# Point mutations in a minibinder against RPABC1

The target was DNA-directed RNA polymerases I, II, and III subunit RPABC1, from Fungi incertae sedis.

Target sequence: MDPNNNEATRLWRVYRTAHQMVHDRGYAVTQAELDMDLDSFKRTFAPSGDVDRDQLTFVVQKKDDPTDQLLVFFPKDPSVGVKPLRVYVERMAQQQIPKGICIYQKNMTSSANKVIQSLPSKHTLESFQENELLVNITHHVLVPKHEVLTPDEKATLLQRYRLKETQLPRIQHSDPVARYYGLKRGQVVKILRESETAGRYVSYRLCI

Starting binder sequence: MSKEEEIEEGLKIVKERLGASDEEIKELREKMKKFKSPDEVLDYLAKKYGEEAVEALFALVIILFYALQ

This is the structural model for those sequences.
């Protein structure tokens, strides 16, 4: 058994899913980044056999707004407490990037979570355990396509059907798909389903 | 939305969490502009309000420090 080979394969899968995830959120990701295979990953990030998780850190920008950037971190610390969290927050602040994703190995401490919850409204630091990203859950055949509505699209939807926001079915912000898309409370997601009996149909859910 | 509005939002949160006066927040803003690193701001706040208060706020303080540079 080669534990370094297993870790490199594992990190490649996580890295690939992370790029797919930010791509699906509307960030620019090249086809080369989306299609990176294990051999290319190892040549780039494990030339000596070991992967330095700090080198996996990447930044992306929105396709329609290059000033809207997102940093993605891969902490070396299995448990992310306030000390490593400070490093990531300082990097975000220095680069003026208010959005981050921390892909942790084991856990975020309660102190780290409290710090994240204290951030001002424009600043977010999301967290995922790397196990959650070993596969892309949105590629599963039973998971329908989801599209996050813009505020204008949400307003148009509510006006068109003469609905109050409270009349929409709900999706929890903790739902794995809601987390995949980074849904915030108050956003609406469009769910596109195919049924053999009803054909294609659409439903909407309010994130709570 | 504007940089100034973001700074004022952040300073309001610091004020509320520390129980600080408007004068104390005005002083903090001026000191943040003069300090050379976020460590100096965190040390200043730890001296004045205690280390426990600073532990919960360090991310916001670091963000404000760099926004004011």
């Amino acid at each position: 058994m080669d534990p370094n080979n297993n870790e490199a394969t594992r990190l490649w899968r996580v890295y690939r899913t992370a790029h797919q995830m930010v791509h699906d959120r509307g960030y620019a990701v090249t086809q080369a980044e989306l299609d990176m295979d294990l051999d290319s990953f190892k040549r780039t990030f494990a030339p000596s056999g070991d992967v330095d998780r700090d080198q996996l850190t990447f930044v992306v920008q929105k396709k329609d707004d290059p000033t809207d950037q997102l940093l993605v971190f891969f902490p070396k610390d299995p448990s992310v407490g306030v000390k490593p969290l400070r490093v990531y927050v300082e990097r975000m602040a220095q680069q003026q990037i208010p959005k981050g994703i921390c892909i942790y190995q084991k856990n975020m401490t309660s102190s780290a979570n409290k710090v994240i919850q204290s951030l001002p409204s424009k600043h977010t630091l999301e967290s995922f355990q790397e196990n959650e990203l070993l596969v892309n859950i949105t590629h599963h055949v039973l998971v329908p396509k989801h599209e996050v509505l813009t505020p204008d699209e949400k307003a148009t939807l509510l006006q068109r059907y003469r609905l109050k926001e409270t009349q929409l079915p709900r999706i929890q912000h903790s739902d794995p798909v809601a987390r995949y898309y980074g849904l915030k409370r108050g956003q609406v997601v469009k769910i596109l389903r195919e049924s053999e009996t009803a054909g294609r149909y659409v439903s909407y859910r309010l994130c709570i | 939305m504007s940089k100034e509005e973001e700074i004022e939002e952040g300073l309001k949160i610091v004020k509320e969490r520390l129980g600080a006066s408007d004068e104390e927040i005005k002083e903090l803003r001026e000191k943040m502009k003069k300090f050379k690193s976020p460590d100096e701001v965190l040390d200043y706040l730890a001296k004045k309000y205690g280390e426990e208060a600073v532990e919960a706020l360090f991310a916001l303080v670091i963000i404000l420090f760099y926004a004011l540079q």

All structures and binding changes described here were predicted by a computational model, and none was measured.

(1) The first mutant carried I62->V, in helix 4 of the binder, where the isoleucine lay against target residues R86 and E90. Predicted affinity fell relative to the parent, which was the starting design. The mutant could not be placed on the target with confidence, so its contacts were unknown. Valine is one carbon shorter and may have covered less of the aliphatic stems of those two charged side chains.

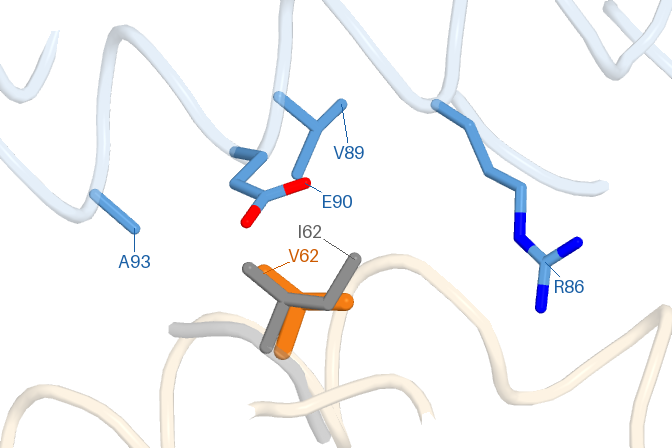
I62->V beside target R86, V89, E90 and A93, with the old side chain in gray, the new one in orange and target residues in blue. Here and below, any dashes link polar atoms that lie close in one sampled model; a bond that most other predictions lack is treated as absent in the text.

(2) E9->L replaced a helix 1 glutamate that hydrogen-bonded to both the backbone and the side chain of target S121. Against the parent, the model judged binding worse. It found no reliable binding position for the mutant. A leucine side chain cannot accept hydrogen bonds, so the mutation probably removed a polar anchor on this target loop.

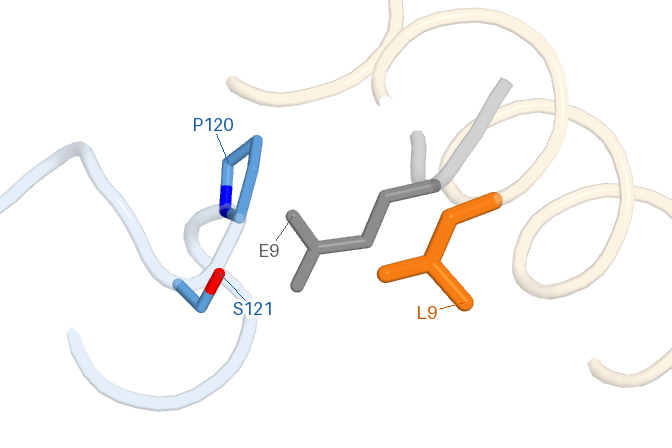
E9->L with target P120 and S121.

(3) I63->K put a lysine in helix 4, where isoleucine had rested on target V89 and H123. The binder's modelled hold on the target loosened. Its placement was too uncertain to assign new contacts. A likely cost was bringing a charged group, which prefers water, into a largely nonpolar contact.

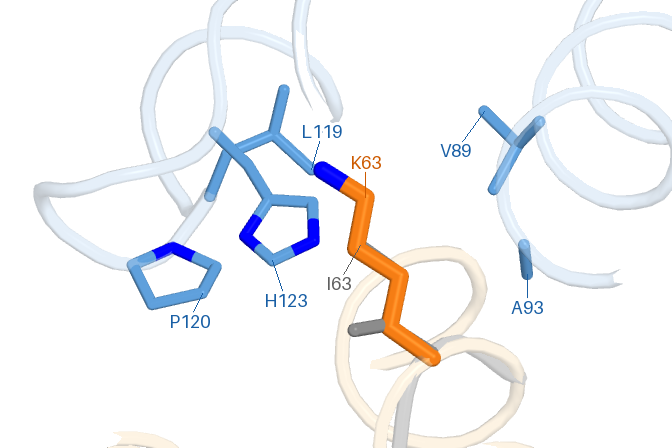
I63->K, with the mutant overlaid on the parent's pose, near target V89, A93, L119, P120 and H123.

(4) A59->M lengthened a helix 4 side chain whose single methyl group touched target V89. For this mutant, computed affinity dropped below the parent's. No dependable complex emerged. The helix may have sat too close to the target here to accommodate methionine, even though its chemistry matched the nonpolar surroundings.

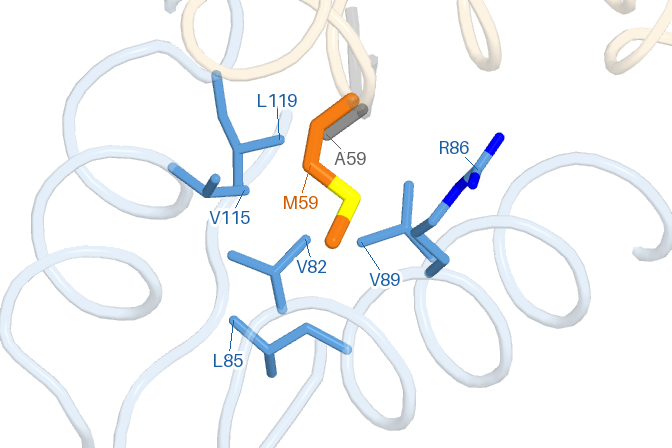
A59->M among target V82, L85, R86, V89, V115 and L119.

(5) R17->E reversed the charge of a helix 1 residue that only grazed target S118. Compared with the parent, the mutant was predicted to bind less well. The model did not settle on a pose, and so faint an original contact did not explain the result. The added negative charge might have been unfavorable in a helix already rich in glutamate.

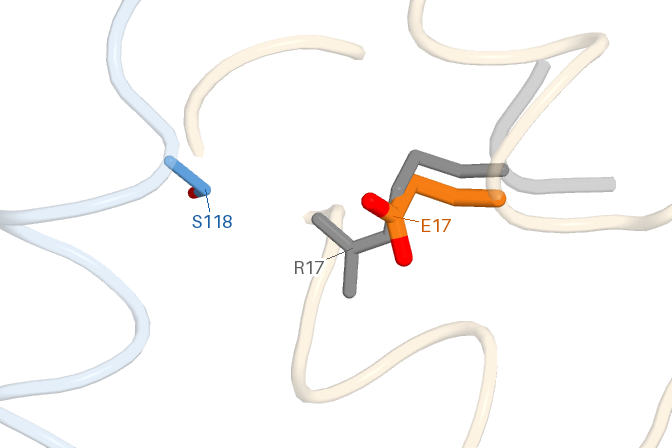
R17->E with target S118.

(6) E55->R reversed a charge in helix 4, where the glutamate brushed target V82, S111 and V115. The predicted hold was neither appreciably tighter nor looser, and the parent was retained. The binder adopted a different pose, with R55 against target Q129 and N131. The tie therefore compared two different arrangements and said little about how arginine would suit the original site.

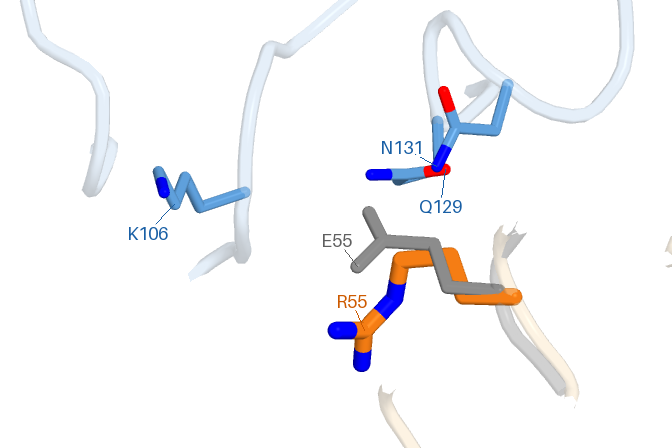
E55->R, with the parent overlaid on the mutant's pose, near target K106, Q129 and N131.

(7) A59->Y placed an aromatic ring at the helix 4 position where alanine met target V89. Expected affinity declined relative to the parent. There was no trustworthy pose from which to read the tyrosine's contacts. Together with the methionine result, this suggested a shortage of room for either a flexible chain or a rigid ring.

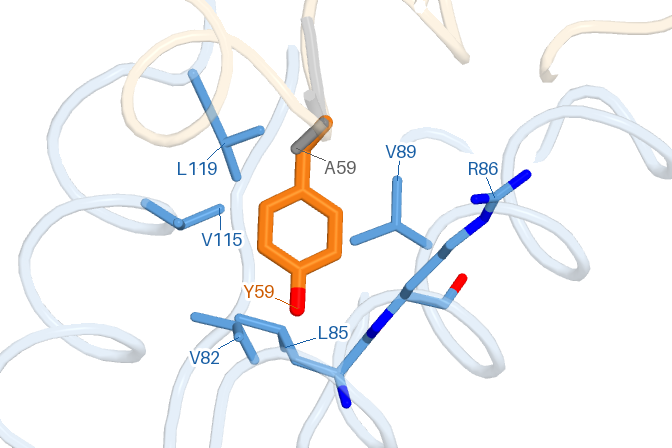
A59->Y, with the mutant overlaid on the parent's pose, among target V82, L85, R86, V89, V115 and L119.

(8) L68->I changed a residue near the end of helix 4 that had no consistent contact with the target. Modelled binding was judged far better than the parent's, and this mutant became the new parent. I68 made no steady contact either. Elsewhere, binder E6 stopped packing against target K122, and the backbone of binder A56 lost its hydrogen bond to target S118. These contacts did not account for the gain.

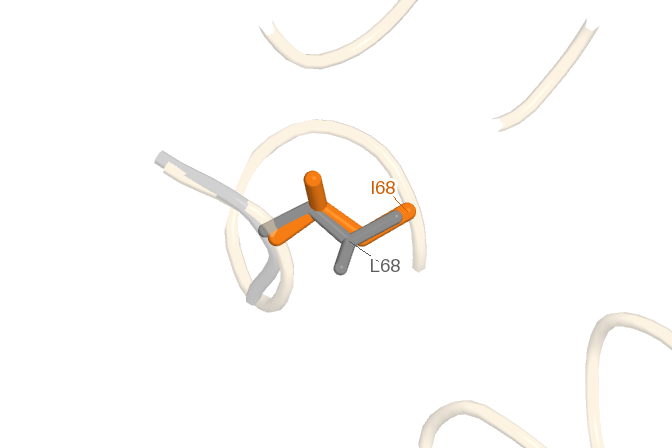
L68->I, with no target residue near enough to be drawn.

(9) F58->A removed a helix 4 ring that spanned target V82, R86 and V115. The computed hold became far looser than that of the new parent. A58 reached only R86, while binder I62 picked up a contact with target V89. Alanine was probably too short to shield the nonpolar surface that the ring had covered.

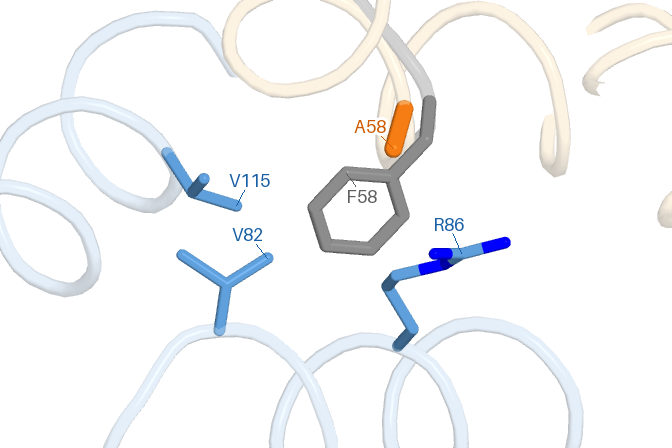
F58->A with target V82, R86 and V115.

(10) A67->L enlarged a residue near the end of helix 4 that did not steadily touch the target. Predicted affinity rose relative to the parent, and the mutation was carried forward, giving an A67->L/L68->I parent. L67 also lacked a lasting target contact, but binder E6 again packed against target K122. The benefit may have been indirect, perhaps through a small change in how the binder's helices sat together.

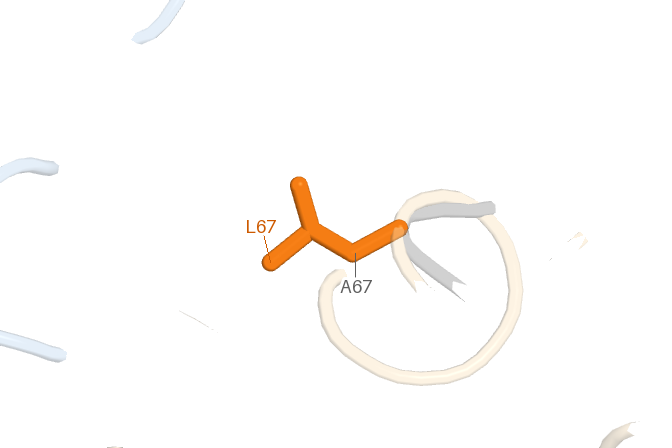
A67->L, with no target residue within drawing range.

(11) I68->L restored the original leucine at a helix 4 position without regular target contact, this time next to L67. The model judged binding about equivalent to the parent's, and I68 was kept. The leucine again had no stable partner on the target. The large earlier advantage of isoleucine thus did not recur alongside L67, which suggested that it depended on the neighboring sequence, although the contacts offered no explanation.

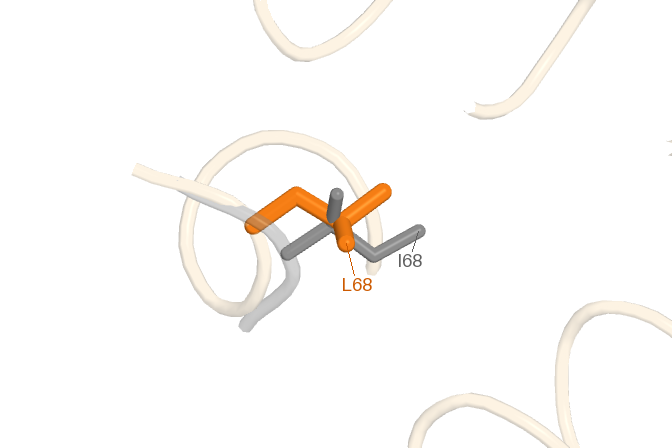
I68->L, with no target residue close enough to show.

(12) E6->G removed a helix 1 side chain that lay along target K122 and formed a salt bridge with it. The binder's predicted grip loosened greatly. G6 made no consistent contact with the target. Loss of both the charge pair and the packing was the likely cause, and glycine's flexibility may also have destabilized the helix.

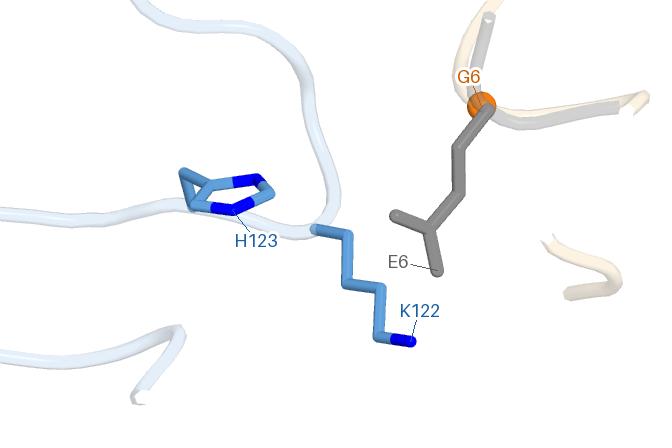
E6->G with target K122 and H123.

(13) A59->R introduced a long, charged side chain where the helix 4 alanine touched target V89. Computed affinity fell far below the parent's. R59 pressed against target V89, V115, L119 and L125 and hydrogen-bonded to the backbone of target P98 and T124. Binder E55 gained a hydrogen bond to target S111, but binder I63 lost its contacts with target V89 and P120. The new interactions probably could not repay the cost of wedging a charge among nonpolar residues and disturbing nearby packing. As with methionine and tyrosine, bulk seemed unwelcome here.

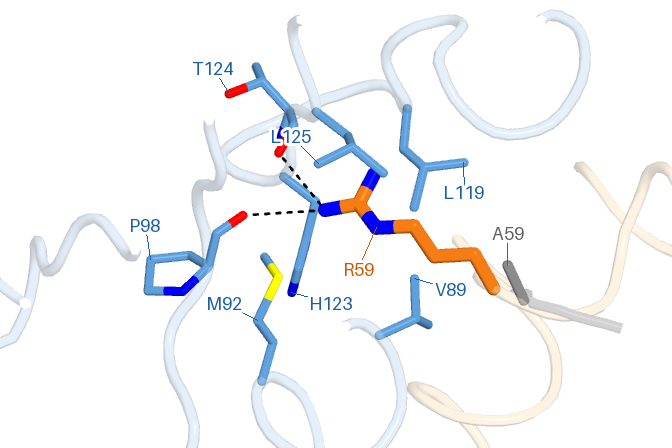
A59->R among target V89, M92, P98, L119, H123, T124 and L125.

(14) I63->V shortened a helix 4 residue that, in the current parent, contacted target V89, P120 and H123. Set against that parent, the mutant's modelled binding was worse. V63 kept P120 and H123 but no longer reached V89, while binder A59 gained target L119 and binder I62 gained V89. Taken with the lysine result, this suggested that the position needed both nonpolar character and enough volume to fill the space beside the target loop.

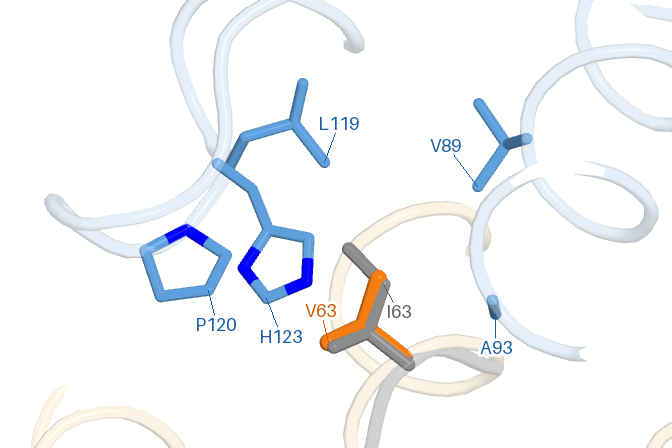
I63->V with target V89, A93, L119, P120 and H123.

(15) F58->M exchanged the helix 4 ring lying on target V82, R86 and V115 for a flexible nonpolar chain. The predicted hold became far tighter, and the mutation was kept. M58 retained R86 and V115, and binder E55 took over the contact with V82. Binder R17 gained a hydrogen bond to target S118, and target V89 now met binder I62 in place of I63. Unlike alanine, methionine was long enough to reach V115, and its flexibility may have let the surrounding interface settle more favorably than the ring had.

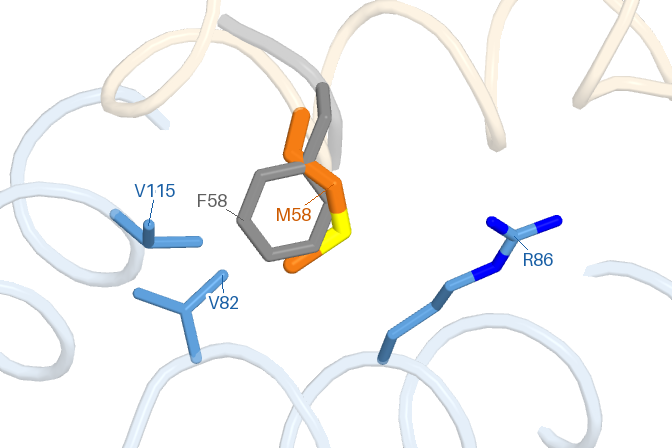
F58->M with target V82, R86 and V115.

The best design overall was F58->M/A67->L/L68->I. It was predicted to bind far better than the starting design, and its interface was modelled with confidence.

Final binder sequence: MSKEEEIEEGLKIVKERLGASDEEIKELREKMKKFKSPDEVLDYLAKKYGEEAVEALMALVIILFYLIQ

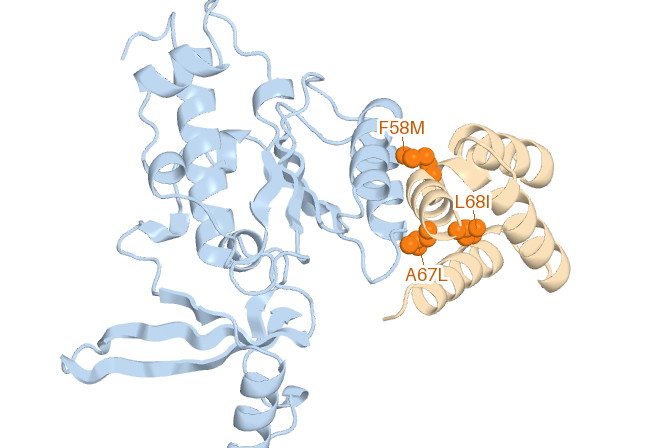
The final complex, with the target in pale blue, the binder in pale orange and the side chains changed by F58->M/A67->L/L68->I as orange spheres.

Against this target, the predictions favored a closely fitted nonpolar face on binder helix 4, set against target R86, V89, V115 and the loop from P120 to H123. Binder position 58 needed a sizeable nonpolar side chain, with methionine preferred to phenylalanine and alanine far behind. Position 59 did best as alanine, and positions 62 and 63 as isoleucine. Binder L60 on target P120, the A56 backbone bonded to target S118, and Y66 hydrogen-bonded to target E90 and Q94 also belonged to the final interface, as did a salt bridge from D39 in helix 3 to target R86. None of those binder residues was tested by mutation.

On binder helix 1, the predictions favored polar partners for the target loop and its edge: glutamate at 6 for K122, glutamate at 9 for S121, and arginine over glutamate at 17, beside S118. The untested binder I13 added packing against target P120. Away from the interface, leucine was favored at binder position 67, and with it present, isoleucine and leucine served about equally at 68. The changes to avoid, by these predictions, were bulk at 59, truncation to alanine at 58, shortening at 62 or 63, lysine at 63, and removal of the helix 1 side chains that supplied the salt bridge and hydrogen bonds.